# Designing a minibinder against a DUF4258 domain-containing protein from Alphaproteobacteria

Target sequence: MHLTRHAEHRSIKRNIPMHVMDAIYEFGSPHPSRGLLSLTLDRKAIDLAAEDKVRRRHELCRYSGTYLIVDNEEQIVTVARRTRRFRH

Starting binder: MRSRRSARMNRLYQEVFQQFPDLRDAFARELETSGPELGLYSFTLAFRWAFREAVAGLPRRERSEVLRALRRLRRAA

A model of the two together, with the target as the first chain:
Amino acid sequence: MHLTRHAEHRSIKRNIPMHVMDAIYEFGSPHPSRGLLSLTLDRKAIDLAAEDKVRRRHELCRYSGTYLIVDNEEQIVTVARRTRRFRH
Amino acid sequence: MRSRRSARMNRLYQEVFQQFPDLRDAFARELETSGPELGLYSFTLAFRWAFREAVAGLPRRERSEVLRALRRLRRAA
């Protein structure tokens, strides 16, 4: 996993641990986004990354909806978190 | 002629598939479904995602063993 300097800065600023970044990179659900690929930490990704460990699942759930943008050189260009509240 | 990266990745999956034969068929199915679209962005990510989906369909015990084996092989590569 290779982070650009921009993506590294954003992960620190947003308090996203590296182990969460790794989980998103390995298991994140892909979505096309502006000619690049978005990888999202959704429930399926959390289930796989947690490997049936309750503590790890709970920790990863704190970052649910976090996503990475990956370029065609497989560099992580940026990281962002979903900031919207749950909807009905 | 295939790239060196593609050959390395193929070797990793072959080692996993030898230990977990049912996974090979599921992986091929997932790759056929999603691979062409995702491959437009990243060949490696298309393979990883297809593998992820195939593994998600396994029984819990076998899924954990597969993921552990993959981690070990990726560290060695």

All structures and effects described here are a structural model's predictions, plausible but untested by experiment.

## Round 1: Y41R and S64G

The Y41R/S64G mutant is predicted to preserve binding, and neither replacement is kept. Binder Y41, in helix 2, lies against target P32, G35, L36 and L37, while binder S64, in helix 4, only grazes target D52. The variant cannot be placed reliably, so the contacts do not explain why losing the ring is tolerated.

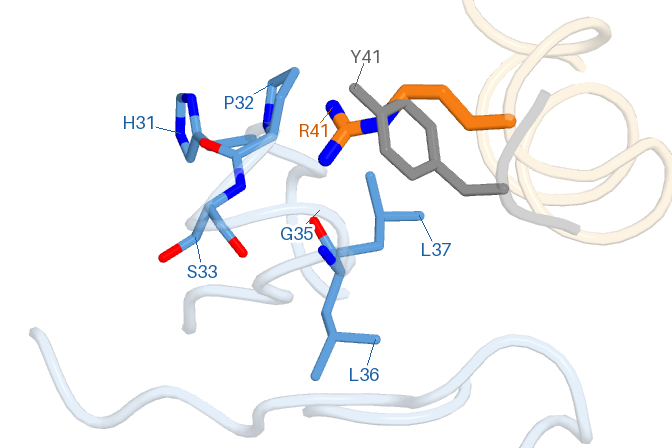
Y41R overlaid on the earlier pose near target P32, G35, L36 and L37, with the old side chain gray, the new one orange and target residues blue. Only one of the repeated predictions is pictured each time, with dashes for its possible hydrogen bonds; only those that persist from model to model count as bonds in the text.

## Round 2: L70Y

The complex with the L70Y binder is likely tighter than with the working design. The helix 4 leucine has no lasting contact, whereas tyrosine rests against target E26 and hydrogen-bonds to it. Its longer reach and hydroxyl probably suit this acidic side chain. L70Y joins the working design.

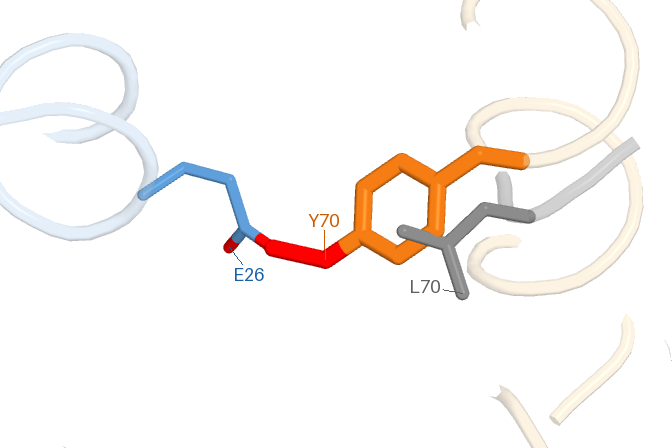
L70Y beside target E26.

## Round 3: R2K, L38Y and L67M

Grafting R2K, L38Y and L67M onto the working design is expected to loosen its grip, so all are dropped. Binder R2 is peripheral, but binder L38 meets target P30 and L37, and binder L67 meets target F27, L48 and E51. Reshaping either leucine could spoil a nonpolar fit, though the variant's position is too uncertain to tell.

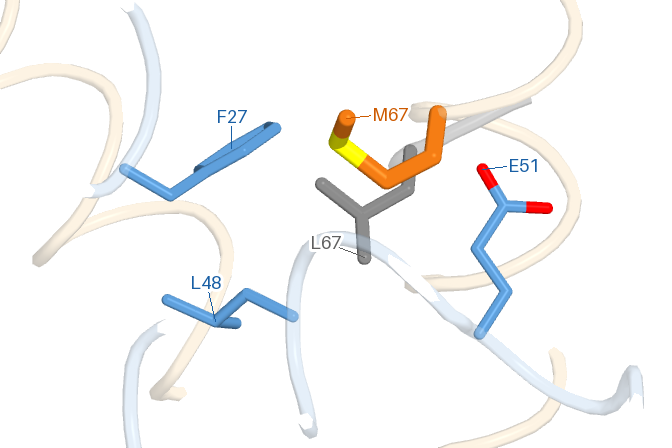
L67M near target F27, L48 and E51.

## Round 4: Y41S, R48Y and R52E

I'd call Y41S, R48Y and R52E together a heavy loser for predicted binding, and they are discarded. In helix 3, binder R48 lies along target Y25 and E26. Binder R52 hydrogen-bonds to target S29 and the F27 backbone, and forms a salt bridge with target D42. Glutamate there would probably repel D42, but with two other replacements and no dependable pose, the cause stays open.

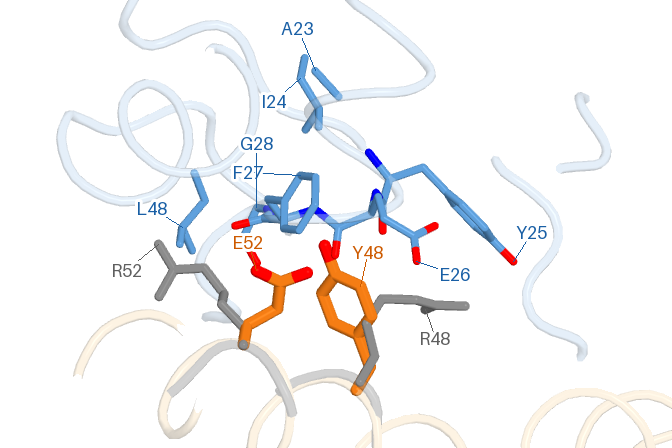
R52E and R48Y overlaid on the earlier pose near target Y25, E26, F27 and L48.

## Round 5: T44Y and R48L

Following T44Y and R48L, the complex is predicted to be less stable, and the working design stands. Binder T44, in helix 3, hydrogen-bonds to target E74. Leucine at binder position 48 removes a positive charge near target E26, a plausible cost, although the model gives no trustworthy new contacts.

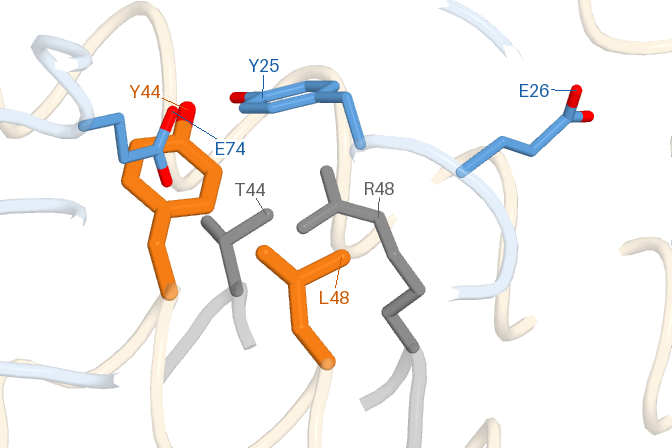
R48L and T44Y near target Y25, E26 and E74.

## Round 6: R48L and W49V

Modelled engagement of the target by the R48L/W49V variant wanes, so neither is retained. Binder W49 covers target S29 and P30 with a broad ring, and valine offers much less surface. The pose is unresolved, but R48L is common to this setback and the previous one, making it a suspect.

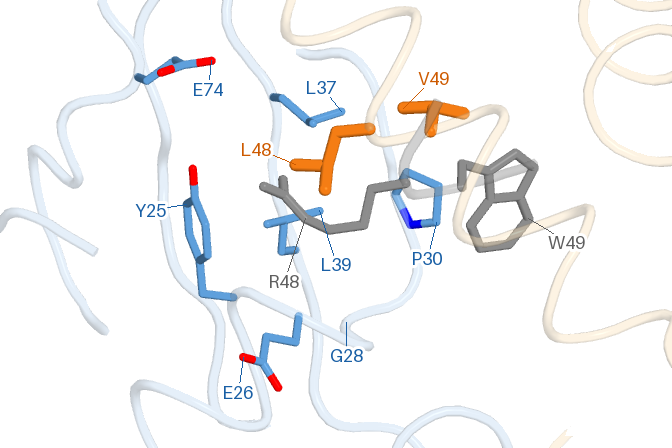
R48L and W49V near target Y25, E26, P30 and L37.

## Round 7: R52T, L67F and R74E

The R52T/L67F/R74E mutant shows sharply diminished predicted binding and is set aside. Binder R74, in helix 4, forms salt bridges with target D22 and E26, so glutamate would bring like charges together. Threonine at binder position 52 is probably too short for the arginine's polar network, and phenylalanine at 67 may crowd target F27. No reliable pose separates these possibilities.

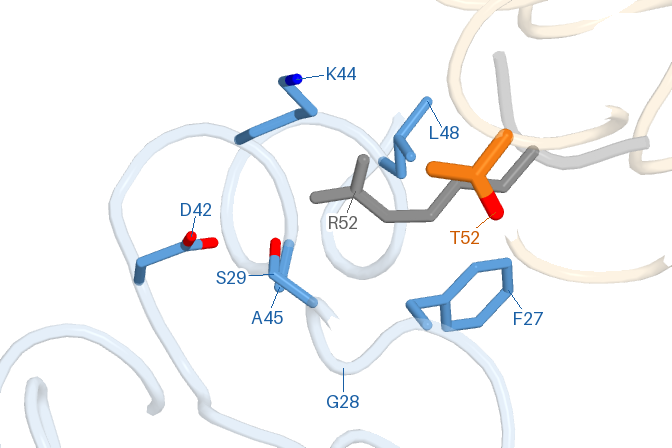
R52T near target F27, S29, D42 and L48.

## Round 8: R2Y, L38F and R48F

The complex with the binder bearing R2Y, L38F and R48F is likely looser, and none is adopted. Aromatic rings replace the binder's peripheral R2, its leucine against target P30 and L37, and its arginine against target Y25 and E26. The new arrangement is uncertain, but losing binder R48 again accompanies a decline.

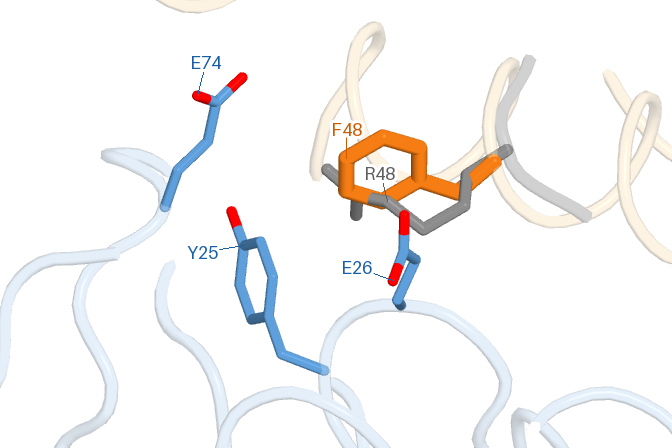
R48F near target Y25, E26 and E74.

## Round 9: L40G and A56L

Grafting L40G and A56L onto the working design improves its predicted grip, and both are carried forward. Binder position 40 makes no persistent contact before or after. In helix 3, binder A56 touches only target L48, while leucine also reaches target K44. Added nonpolar contact is a reasonable explanation, though a contribution from the glycine cannot be excluded.

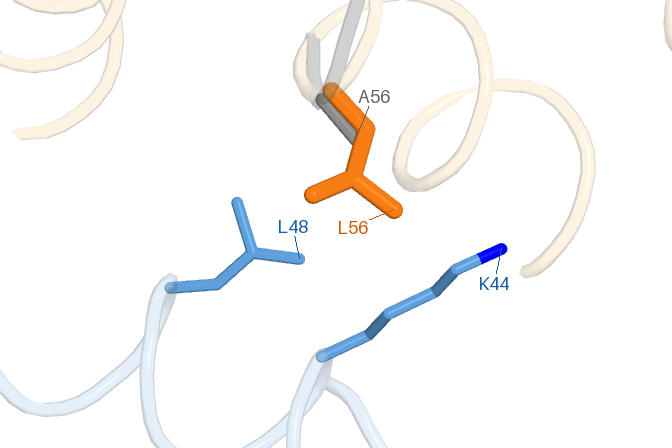
A56L beside target K44 and L48.

## Round 10: Y41I and R48L

I'd call Y41I with R48L a large loser for modelled binding, and the pair is dropped. The replacements remove the binder's ring from target G35, L36 and L37, and its arginine from target Y25 and E26. The fall exceeds those of earlier R48L variants, hinting that branched isoleucine fits poorly, but the partner replacements and background differ and the pose is unreliable.

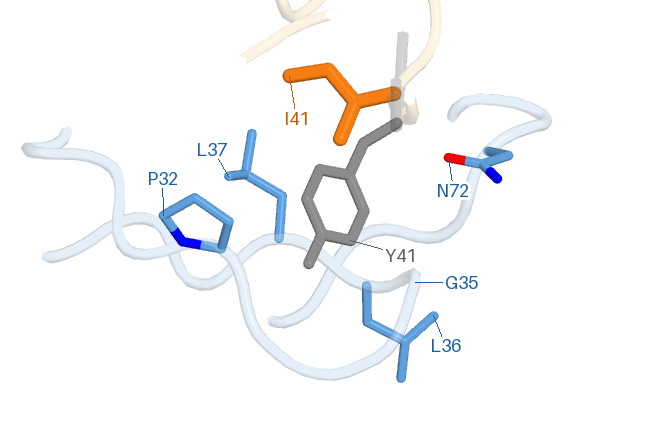
Y41I near target P32, G35, L36 and L37.

## Round 11: R74Y

Following R74Y, the computed complex is less stable, so arginine stays. Binder R74 lies against target E26 and forms a salt bridge with it, whereas tyrosine finds no lasting partner. This lone replacement suggests that the position benefits from a positive charge.

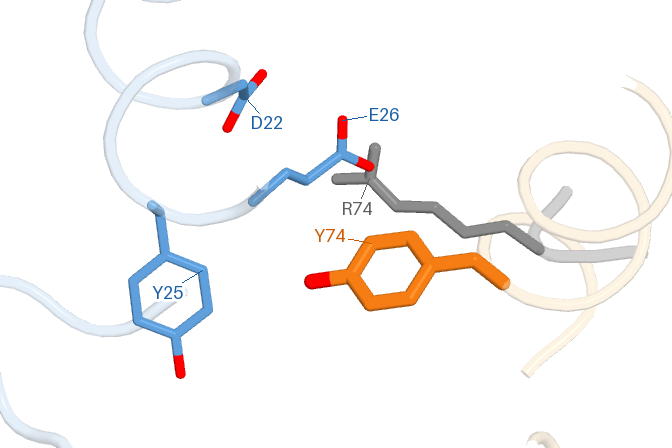
R74Y near target D22, Y25 and E26.

## Round 12: S64A and L67V

Predicted engagement by the S64A/L67V variant intensifies, and both enter the working design. Binder position 64 trades a hydrogen bond to target D52 for contact with target E51, while valine at 67 keeps leucine's partners, target F27, L48 and E51. Binder V55 now touches target L48, and binder R68 hydrogen-bonds to the target E51 backbone. Smaller side chains may let helix 4 settle closer, though neither replacement can be credited alone.

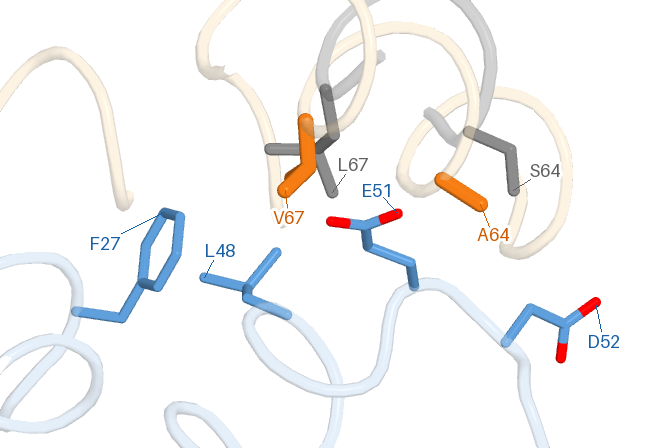
L67V and S64A near target F27, L48, E51 and D52.

## Round 13: R48W

The R48W mutant has diminished predicted binding and is not kept. Binder R48 hydrogen-bonds to the target Y25 backbone and lies against Y25 and E26. Tryptophan bonds to the target E26 backbone instead and reaches L39, but leaves Y25. Binder R68 also loses its bond to target E51. Arginine's charge and flexibility probably suit this site better than bulk, consistent with the tyrosine, leucine and phenylalanine variants.

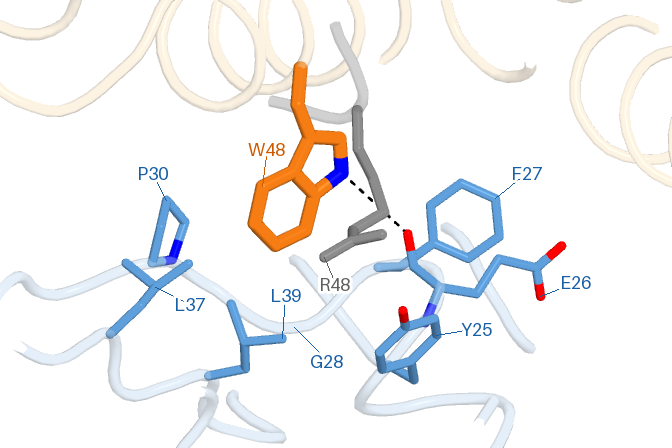
R48W near target Y25, E26 and L39.

## Round 14: T44R and R63I

The complex with the T44R/R63I binder is likely about as tight as before, so the working design is unchanged. Binder position 44 swaps its hydrogen bond to target E74 for a salt bridge, and isoleucine at 63 touches target L48 as arginine does. Elsewhere, binder R60 pairs with target D47, but binder R71 loses its pairing with target E26. These changes may simply cancel.

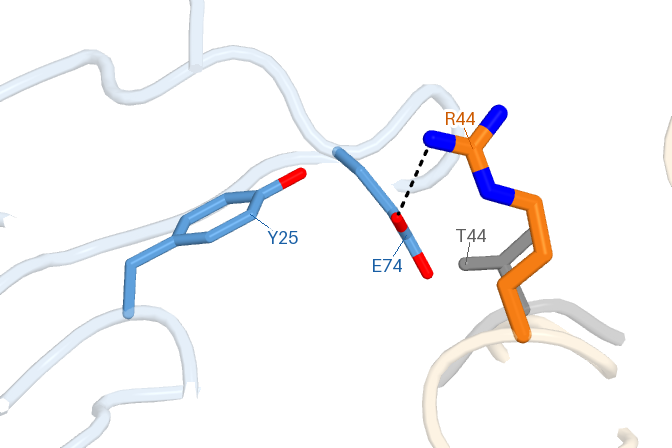
T44R near target Y25 and E74.

## Round 15: Y41F, W49V and R61A

Grafting Y41F, W49V and R61A onto the working design leaves its predicted grip essentially unchanged, and they are not adopted. Binder F41 keeps contact with target L36 and L37 and adds G35, D71 and N72. Binder V49 still touches target P30, and binder position 61 stays clear of the target. The tyrosine hydroxyl and tryptophan ring both seem dispensable here, strengthening the suspicion of R48L in round 6.

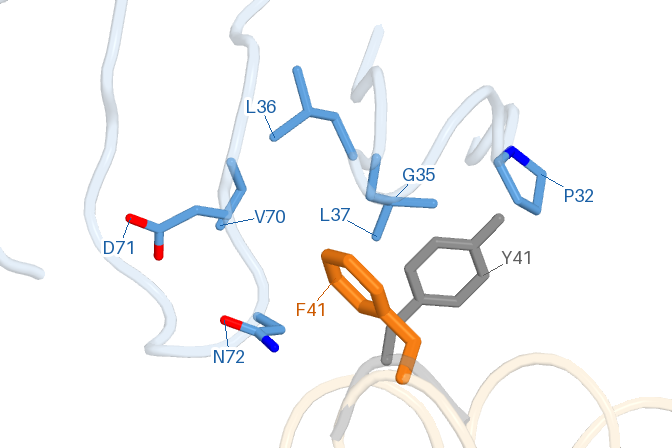
Y41F near target G35, L36, L37, D71 and N72.

## Round 16: T33R, T44Y and R74K

I'd call T33R, T44Y and R74K jointly a winner for predicted binding, and all are kept. Binder position 33 has no lasting contact either way. Binder Y44 rests on target E74 without threonine's hydrogen bond, while binder R48 gains a salt bridge to that glutamate. Binder K74 pairs with both target D22 and E26, where arginine pairs only with E26. Better charge pairing may explain the gain, but no replacement is isolated.

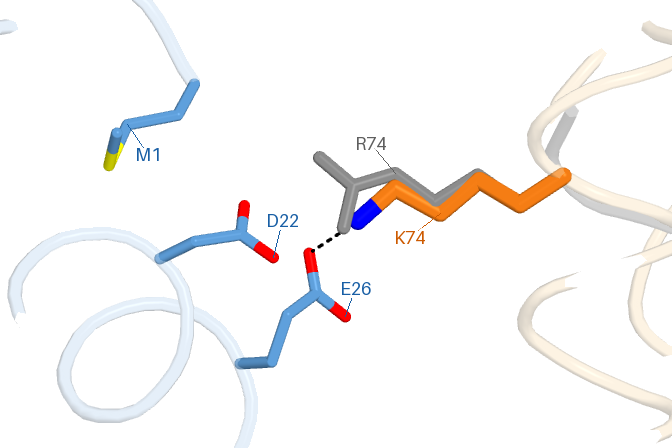
R74K near target D22 and E26.

## Round 17: V55L and R60Y

Following V55L and R60Y, the complex is expected to be less stable, so both are dropped. Leucine at binder position 55 touches target L48 as valine does. Binder R60 only brushes target D52, whereas tyrosine lies against it and hydrogen-bonds to the target E51 backbone. However, binder R48 loses its links to the target's Y25 side chain and E74, and binder L45 leaves target P30. These losses may outweigh the local gain.

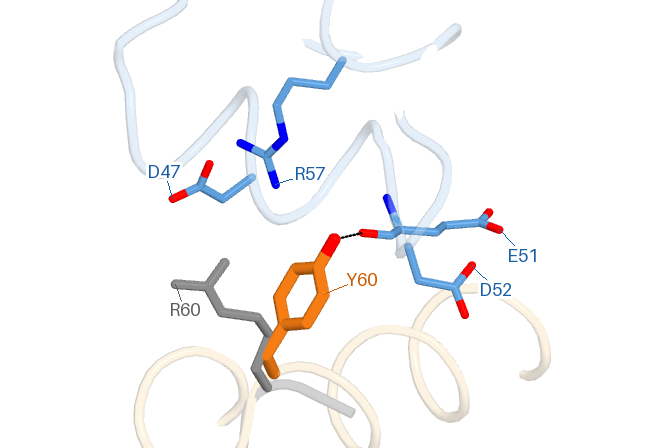
R60Y near target E51 and D52.

## The final design

The best design is that of round 16, predicted to bind far better than the start. It carries T33R, L40G, T44Y, A56L, S64A, L67V, L70Y and R74K.

Final binder: MRSRRSARMNRLYQEVFQQFPDLRDAFARELERSGPELGGYSFYLAFRWAFREAVLGLPRRERAEVVRAYRRLKRAA

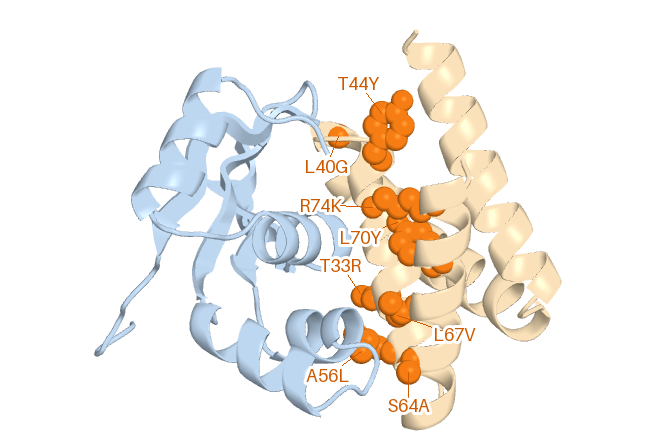
The final complex, with the target pale blue, the binder pale orange and side chains that differ from the start as orange spheres.

## What this target wants

The predictions favor positive and hydrogen-bonding side chains facing the target's acidic residues. Binder R48 engages target Y25, E26 and E74, and binder R52 engages target D42 and the F27 backbone. Lysine or arginine suits binder position 74, near target D22 and E26, and tyrosine at 70 bonds to E26. Binder R68 and R71 hold target E51.

Around target F27 and L48, the favored binder side chains are compact and nonpolar: V55, L56 and V67, with A64 beside target E51. Binder L38, L45, W49 and a ring at 41 cover the target strands bearing P30, P32 and L37. Positions 41, 44 and 49 tolerate some variety.

The predictions argue against uncharged replacements at binder positions 48 and 74. Evidence from combined replacements also discourages changing R52, enlarging 38 or 67, putting serine or isoleucine at 41, and placing glutamate opposite the target's acids. Judge any new contact together with what the rest of the interface gives up for it.